Side-chain changes in a nanobody against an isoprenyl transferase

The surface this nanobody covered on its target, an isoprenyl transferase from Erysipelotrichia, ran from a helix face bearing both hydrophobic and charged residues, across a short strand and the loop after it, to a neighbouring region of helices and loops. All the structures and binding effects described here were computed, and none was measured in a lab.

Target sequence: MVKHVAMIMDGNGRWAKAKGFERTKGHKAGAETIRTIALEANRLGIEALTLYAFSTENWKRPPKEVEYLCKLPKMFFNKYIKELKENNIKVMHIGELERFPSDTVKVILEAERQTIDNTGLKLVIAINYGSRREITLAAQQYAKDVLAGKQSLEIDEATFGSYMMTNGLPEIDLLVRTSGEKRLSNFLLWQLAYAEFVFVDYAWPELDETRFREIIEEFNHRERRFGGV

Starting nanobody: QVQLVETGGGLVQPGGSLRLSCTASGFDFGIYVMNWVRQAPGKGLEWLSGIYYFGDKTYYVDSVKGRFTISRDNAKNTLYLQMNSLQPDDTAVYFCARLRSHARFSLPNLDYWGQGTQVTVSS

Numbering is sequential along each chain and follows no antibody scheme. At the start, the binder's CDR1 lay against target E98 and L109, while CDR2 covered the target from L109 to D117. CDR3 reached target H93 to G95, Q141, Y163 and M165, and framework W113 rested on target K150. Each variant was made from the best design so far and compared with it. Every change is to a binder residue.

R104G removed a CDR3 arginine that only brushed target M92, N167, G168 and L169. The change was predicted to leave complex formation about the same, and it was not kept. Glycine made no steady contact, while binder I31 gained one with target V105. The arginine apparently contributed little in this arrangement of the loop.

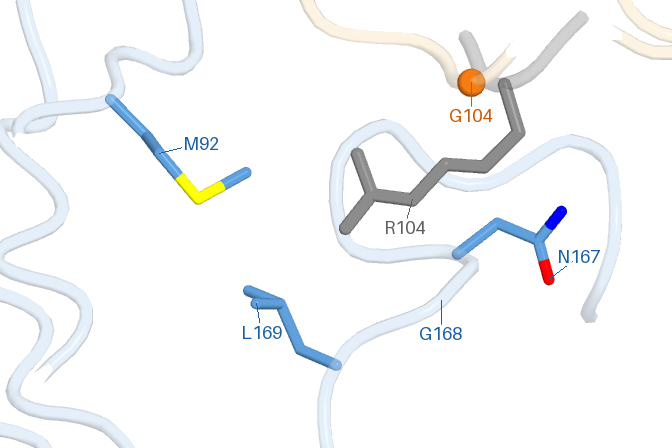
R104G beside target M92, N167, G168 and L169, with the old side chain gray, the new residue orange and the target's residues blue. Throughout, dashed lines are the polar contacts of just the one model drawn; the text follows the consensus of the predictions, so the two can differ.

Y53N replaced a CDR2 tyrosine that lay against target L109 and hydrogen bonded to target E112. Carrying it, the binder was greatly impaired in predicted binding. No reliable pose emerged, so there were no new contacts to read. Asparagine can hydrogen bond, but it was probably too short to do both of the tyrosine's jobs.

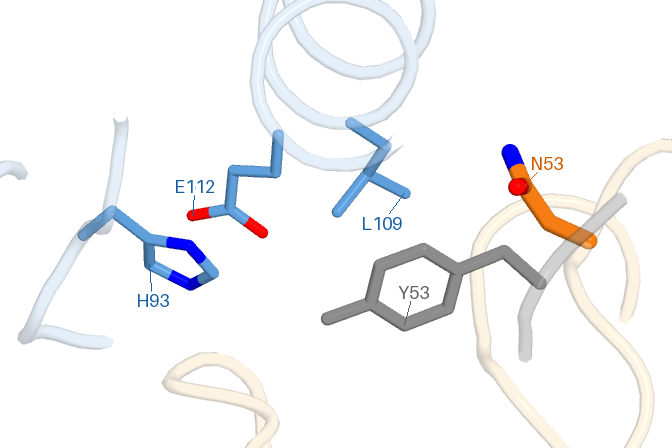
Y53N with target H93, L109 and E112.

Y53R put a long, positive side chain in place of the same tyrosine, next to target L109 and the acidic E112. The computed outcome for engagement of the target was a large loss, again without a trustworthy pose. A salt bridge to E112 was chemically plausible, but charge seemed unable to substitute for the ring.

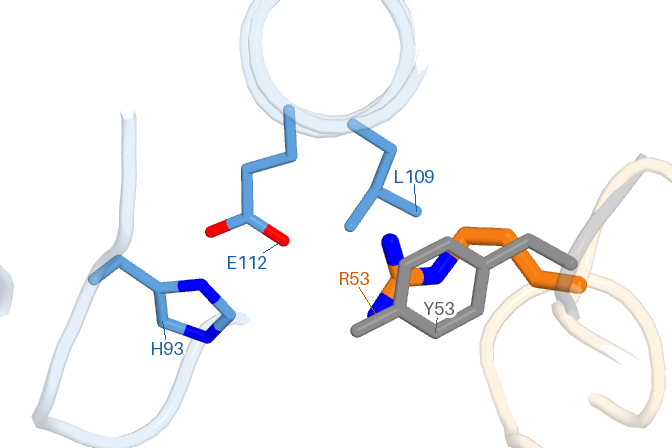
Y53R laid onto the earlier design's pose, with target H93, L109 and E112.

Y53K offered target L109 and E112 a flexible chain ending in an amine. This variant was predicted to bind far less strongly and could not be placed with confidence either. Together, the replacements suggested that the site favored a broad aromatic face against the leucine, with a hydroxyl held toward the glutamate. Y53 stayed.

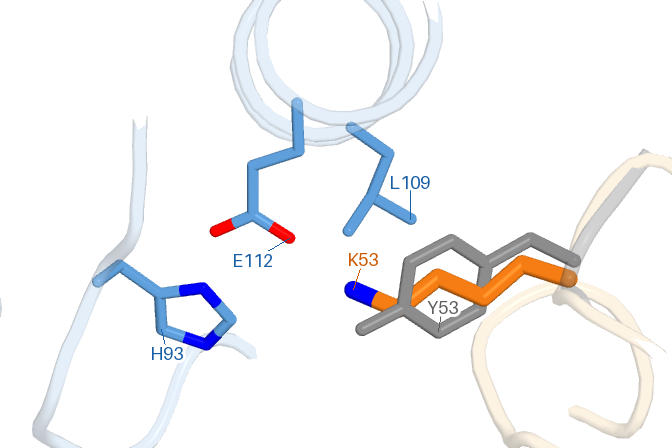
Y53K laid onto the earlier design's pose, with target H93, L109 and E112.

P108G exchanged a CDR3 proline that grazed target Q141 and D145 for the most flexible residue. The binder's modelled hold on the target was essentially unchanged, and proline was retained. Glycine still grazed D145, while binder F54 gained contact with target K106 and binder H102 bonded to the backbone of target H93. The proline's rigidity seemed to matter little at this stage.

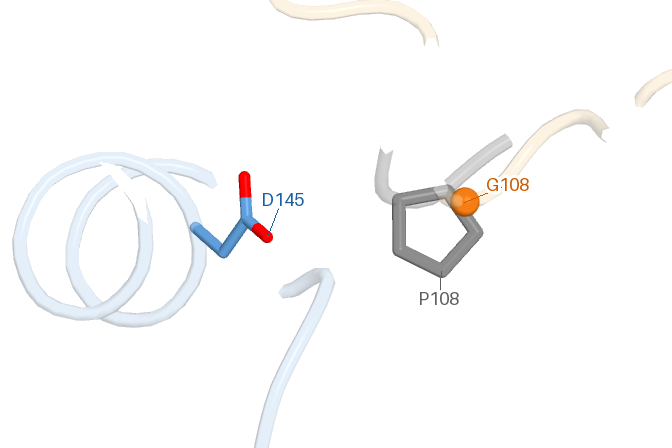
P108G with target D145.

H102G removed a CDR3 histidine that pressed against target H93, I94, G95 and M165 and hydrogen bonded to the G95 backbone. Predicted affinity went up sharply, and this became the best design so far. The glycine bonded to target H93 through its own backbone. Elsewhere, the backbone of binder D28 bonded to target E98, binder I31 met target V105, and framework L45 met target K150. Despite its contacts, the histidine may have propped the binder away from the surface, or glycine may have allowed a better backbone turn.

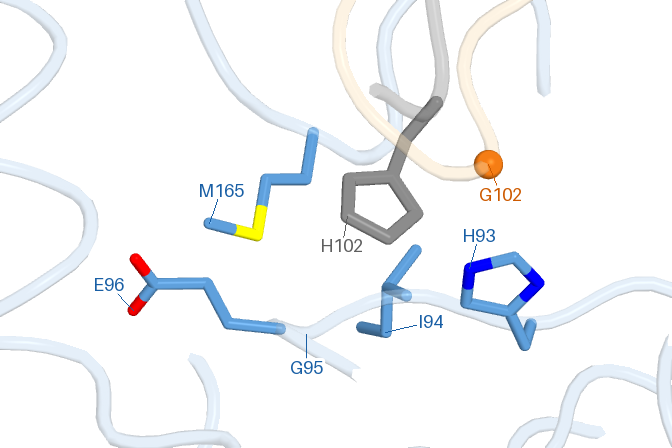
H102G with target H93, I94, G95, E96 and M165.

Y52M, made with G102 in place, changed a CDR2 tyrosine that rested on target I116. It was predicted to favor complex formation and was carried forward, so the best design so far became Y52M/H102G. Methionine touched I116 only lightly. Binder R104 gained a hydrogen bond to the backbone of target M165, and binder S101 lost one to target H93. The local contacts did not explain the gain, though a slimmer side chain may have let the loops settle differently.

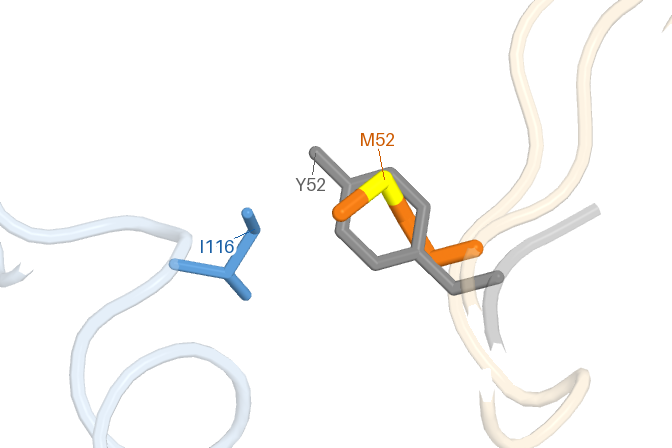
Y52M with target I116.

I31H altered a CDR1 isoleucine nestled against target E98, V105 and L109. With it, the binder was much poorer in predicted binding than the best design so far. Histidine kept V105 and L109 but not E98, which also lost its bond to binder D28 and its packing with binder Y32. New contacts, including binder Y59 to target D117, did not compensate. A polar ring probably suited this largely hydrophobic spot poorly.

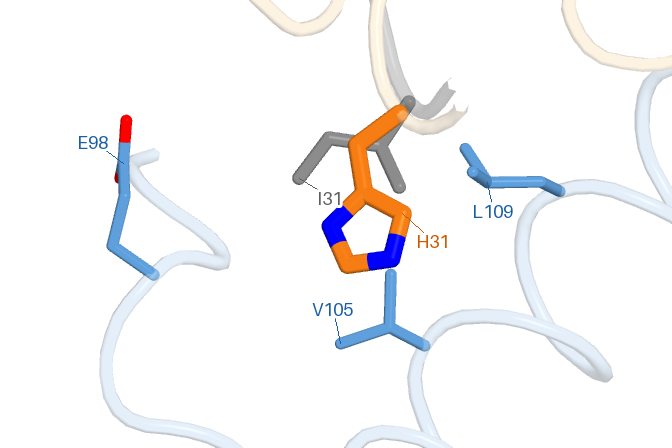
I31H with target E98, V105 and L109.

R104P changed an arginine that by now lay against target M92 and N167, bonded to the backbones of target H93 and M165, and paired its own backbone with that of M165. The predicted result for target engagement was a large loss. Proline only skimmed target M92, N167 and G168, and binder R100, S101 and G102 lost their bonds to target Y163, G95 and H93, respectively. Proline lacks a backbone NH and restricts the chain, which likely disrupted this stretch. The earlier R104G had been made when this residue was hardly engaged, so the two were not directly comparable.

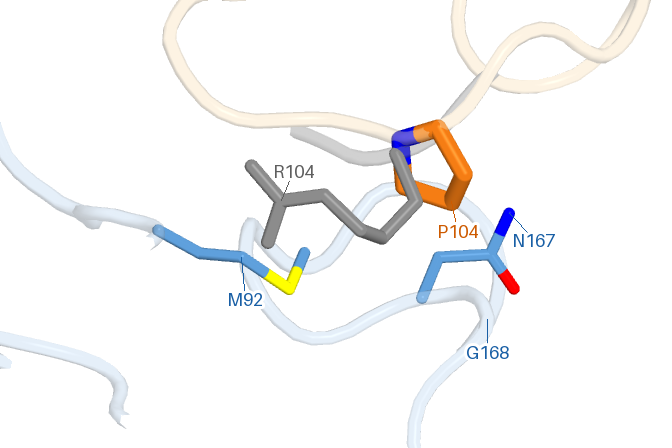
R104P with target M92, N167 and G168, the old binder laid onto the new pose.

P108R replaced the CDR3 proline, which now sat against target S162 and Y163. The variant was expected to bind far less strongly. Arginine kept both contacts and added a hydrogen bond to S162, but binder R100, S101 and R104 lost their bonds to the backbones of target Y163, G95 and H93. The local gain seemed to come at the expense of the loop's overall fit.

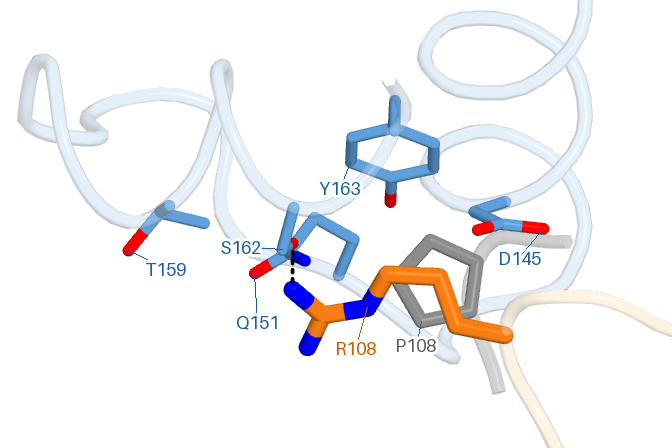
P108R with target D145, Q151, T159, S162 and Y163.

F27I changed a CDR1 phenylalanine in marginal contact with target E98. The binder's computed hold stayed about the same, and the change was not adopted. Isoleucine had no steady target contact, consistent with a peripheral position. Binder A103 gained contact with target M165, while the side chain of binder R104 lost its bonds to target H93 and M165, suggesting that those bonds were not essential in themselves.

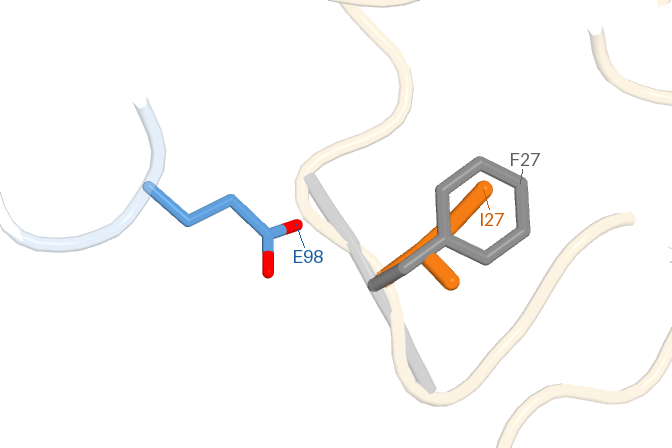
F27I with target E98.

Y32S shortened a CDR1 tyrosine that both hydrogen bonded to target E98 and lay against it. Predicted affinity fell steeply. Serine made no lasting target contact, and binder D28 and I31 also lost their contacts with E98. Serine retained a hydroxyl, but presumably could not deliver it to the glutamate without the ring's reach.

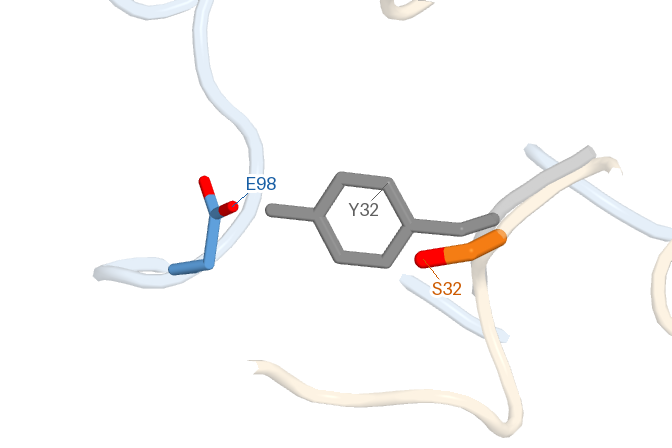
Y32S with target E98.

S106Y enlarged a CDR3 serine that hydrogen bonded to the backbone of target S162. In the prediction, it strongly disfavored complex formation. Tyrosine leaned on target S162 and N167 without that bond, and binder R100 and S101 lost their bonds to the target backbone as well. The bulky ring probably displaced a loop that needed to lie close.

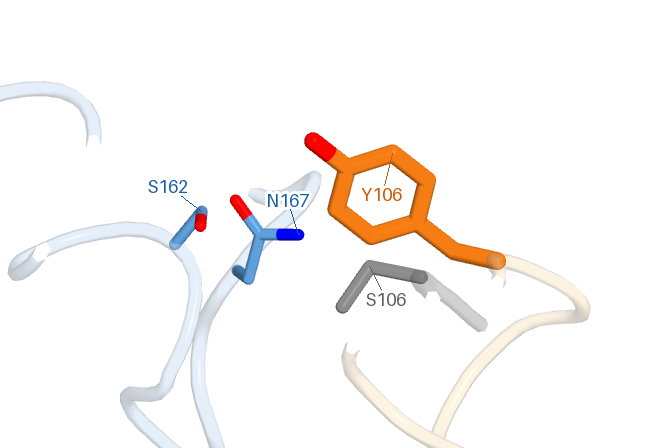
S106Y with target S162 and N167.

P108L put a hydrophobic side chain where proline met target S162 and Y163. Carrying it, the binder was severely impaired in modelled binding. Leucine barely reached S162, and binder R100, S101 and R104 lost the same bonds as with P108R. Similar damage from such different side chains pointed to proline's compact shape or backbone constraint as the useful feature in this version of the loop.

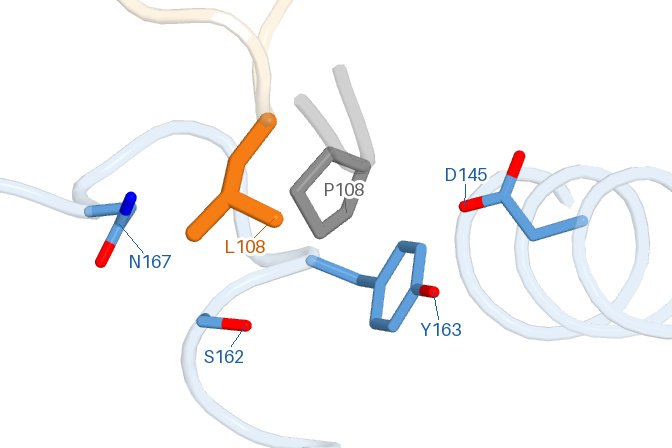
P108L with target D145, S162, Y163 and N167.

I31F placed a nonpolar ring where isoleucine contacted target E98, V105 and L109. The outcome for predicted engagement was a loss, though a smaller one than with histidine. Phenylalanine kept V105 and L109 and reached target S102, but gave up E98, while binder R104 lost its side-chain bonds to the target backbone. Hydrophobic character probably helped here, with isoleucine's branched shape fitting better than either ring.

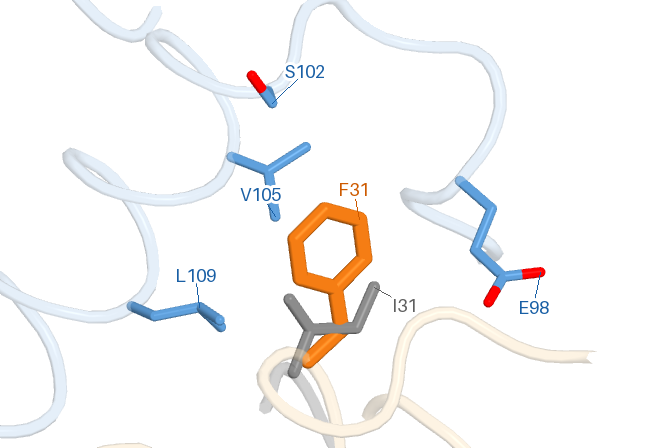
I31F with target E98, S102, V105 and L109.

K57Y replaced a CDR2 lysine that lay along target I116 and formed a salt bridge with target D117. This variant was predicted to bind about as strongly, so lysine stayed. Tyrosine kept the I116 contact without the salt bridge, binder M52 settled against I116 too, and binder N109 bonded to the backbone of target M164. Either the salt bridge was worth little or the new contacts offset its loss.

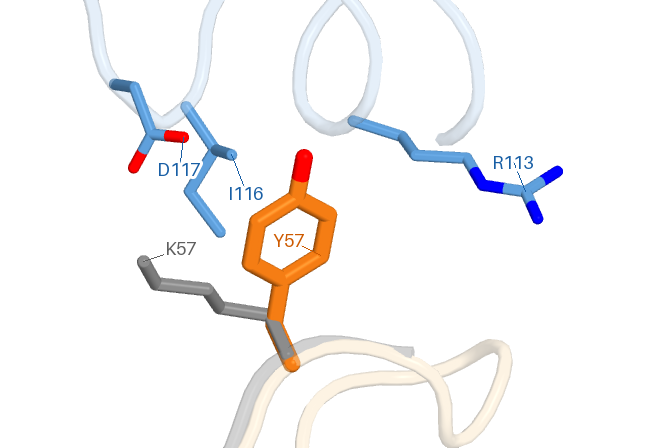
K57Y with target R113, I116 and D117.

Y32R put a positive charge in place of the tyrosine that touched and hydrogen bonded to target E98. The binder's predicted hold was far weaker. Arginine did form a salt bridge with E98, but the ring's packing disappeared, as did the bonds from binder D28 to E98 and from binder R104 to target H93. Read alongside Y32S, this suggested that the tyrosine's shape mattered more than charge pairing.

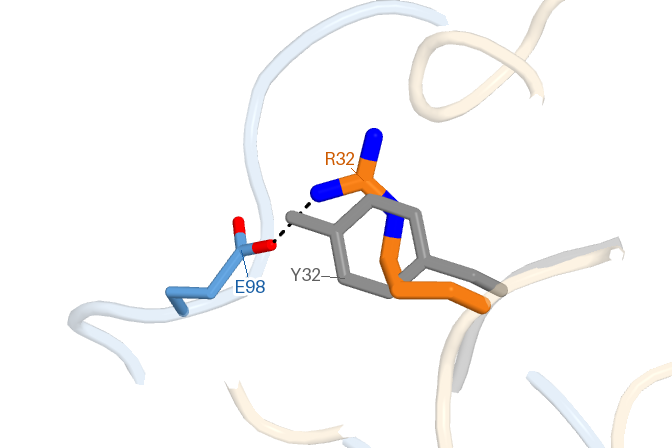
Y32R with target E98.

The best design overall was Y52M/H102G, which was predicted to bind far better than the start and had a confidently modelled interface.

Final sequence: QVQLVETGGGLVQPGGSLRLSCTASGFDFGIYVMNWVRQAPGKGLEWLSGIMYFGDKTYYVDSVKGRFTISRDNAKNTLYLQMNSLQPDDTAVYFCARLRSGARFSLPNLDYWGQGTQVTVSS

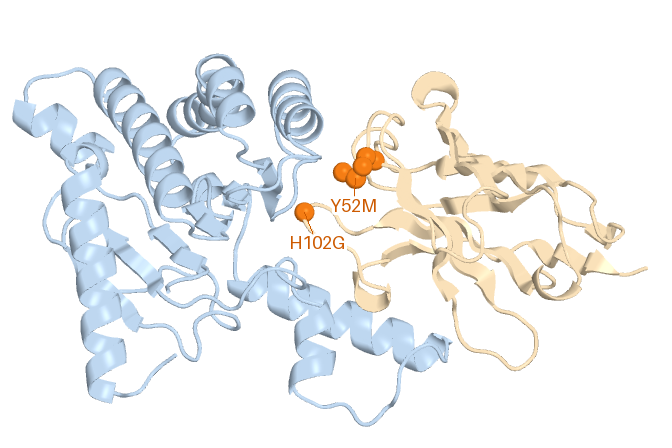
The whole final complex, with the target pale blue, the binder pale orange and the changes Y52M/H102G as orange spheres.

For this target, the predictions favored tyrosines at binder positions 32 and 53, each combining packing with a hydrogen bond to a target glutamate, E98 and E112 respectively. Small polar and positively charged replacements fared badly at both. Binder position 31 did best as a branched hydrophobic residue against target E98, V105 and L109. Methionine was preferred to tyrosine at binder position 52, while 57 accepted lysine or tyrosine, both able to lie on target I116. Binder F54 and D56 also held the helix around target R113, but were never varied.

In CDR3, the predictions favored a loop able to hydrogen bond closely along the target backbone at H93, G95, S162, Y163 and M165. That meant glycine at binder position 102 and, in the design carrying it, arginine at 104, a small serine at 106 and proline at 108. They argued against histidine at 102, proline at 104, and bulkier side chains at 106 or 108, where even a new local contact did not make up for disturbing the rest of the loop.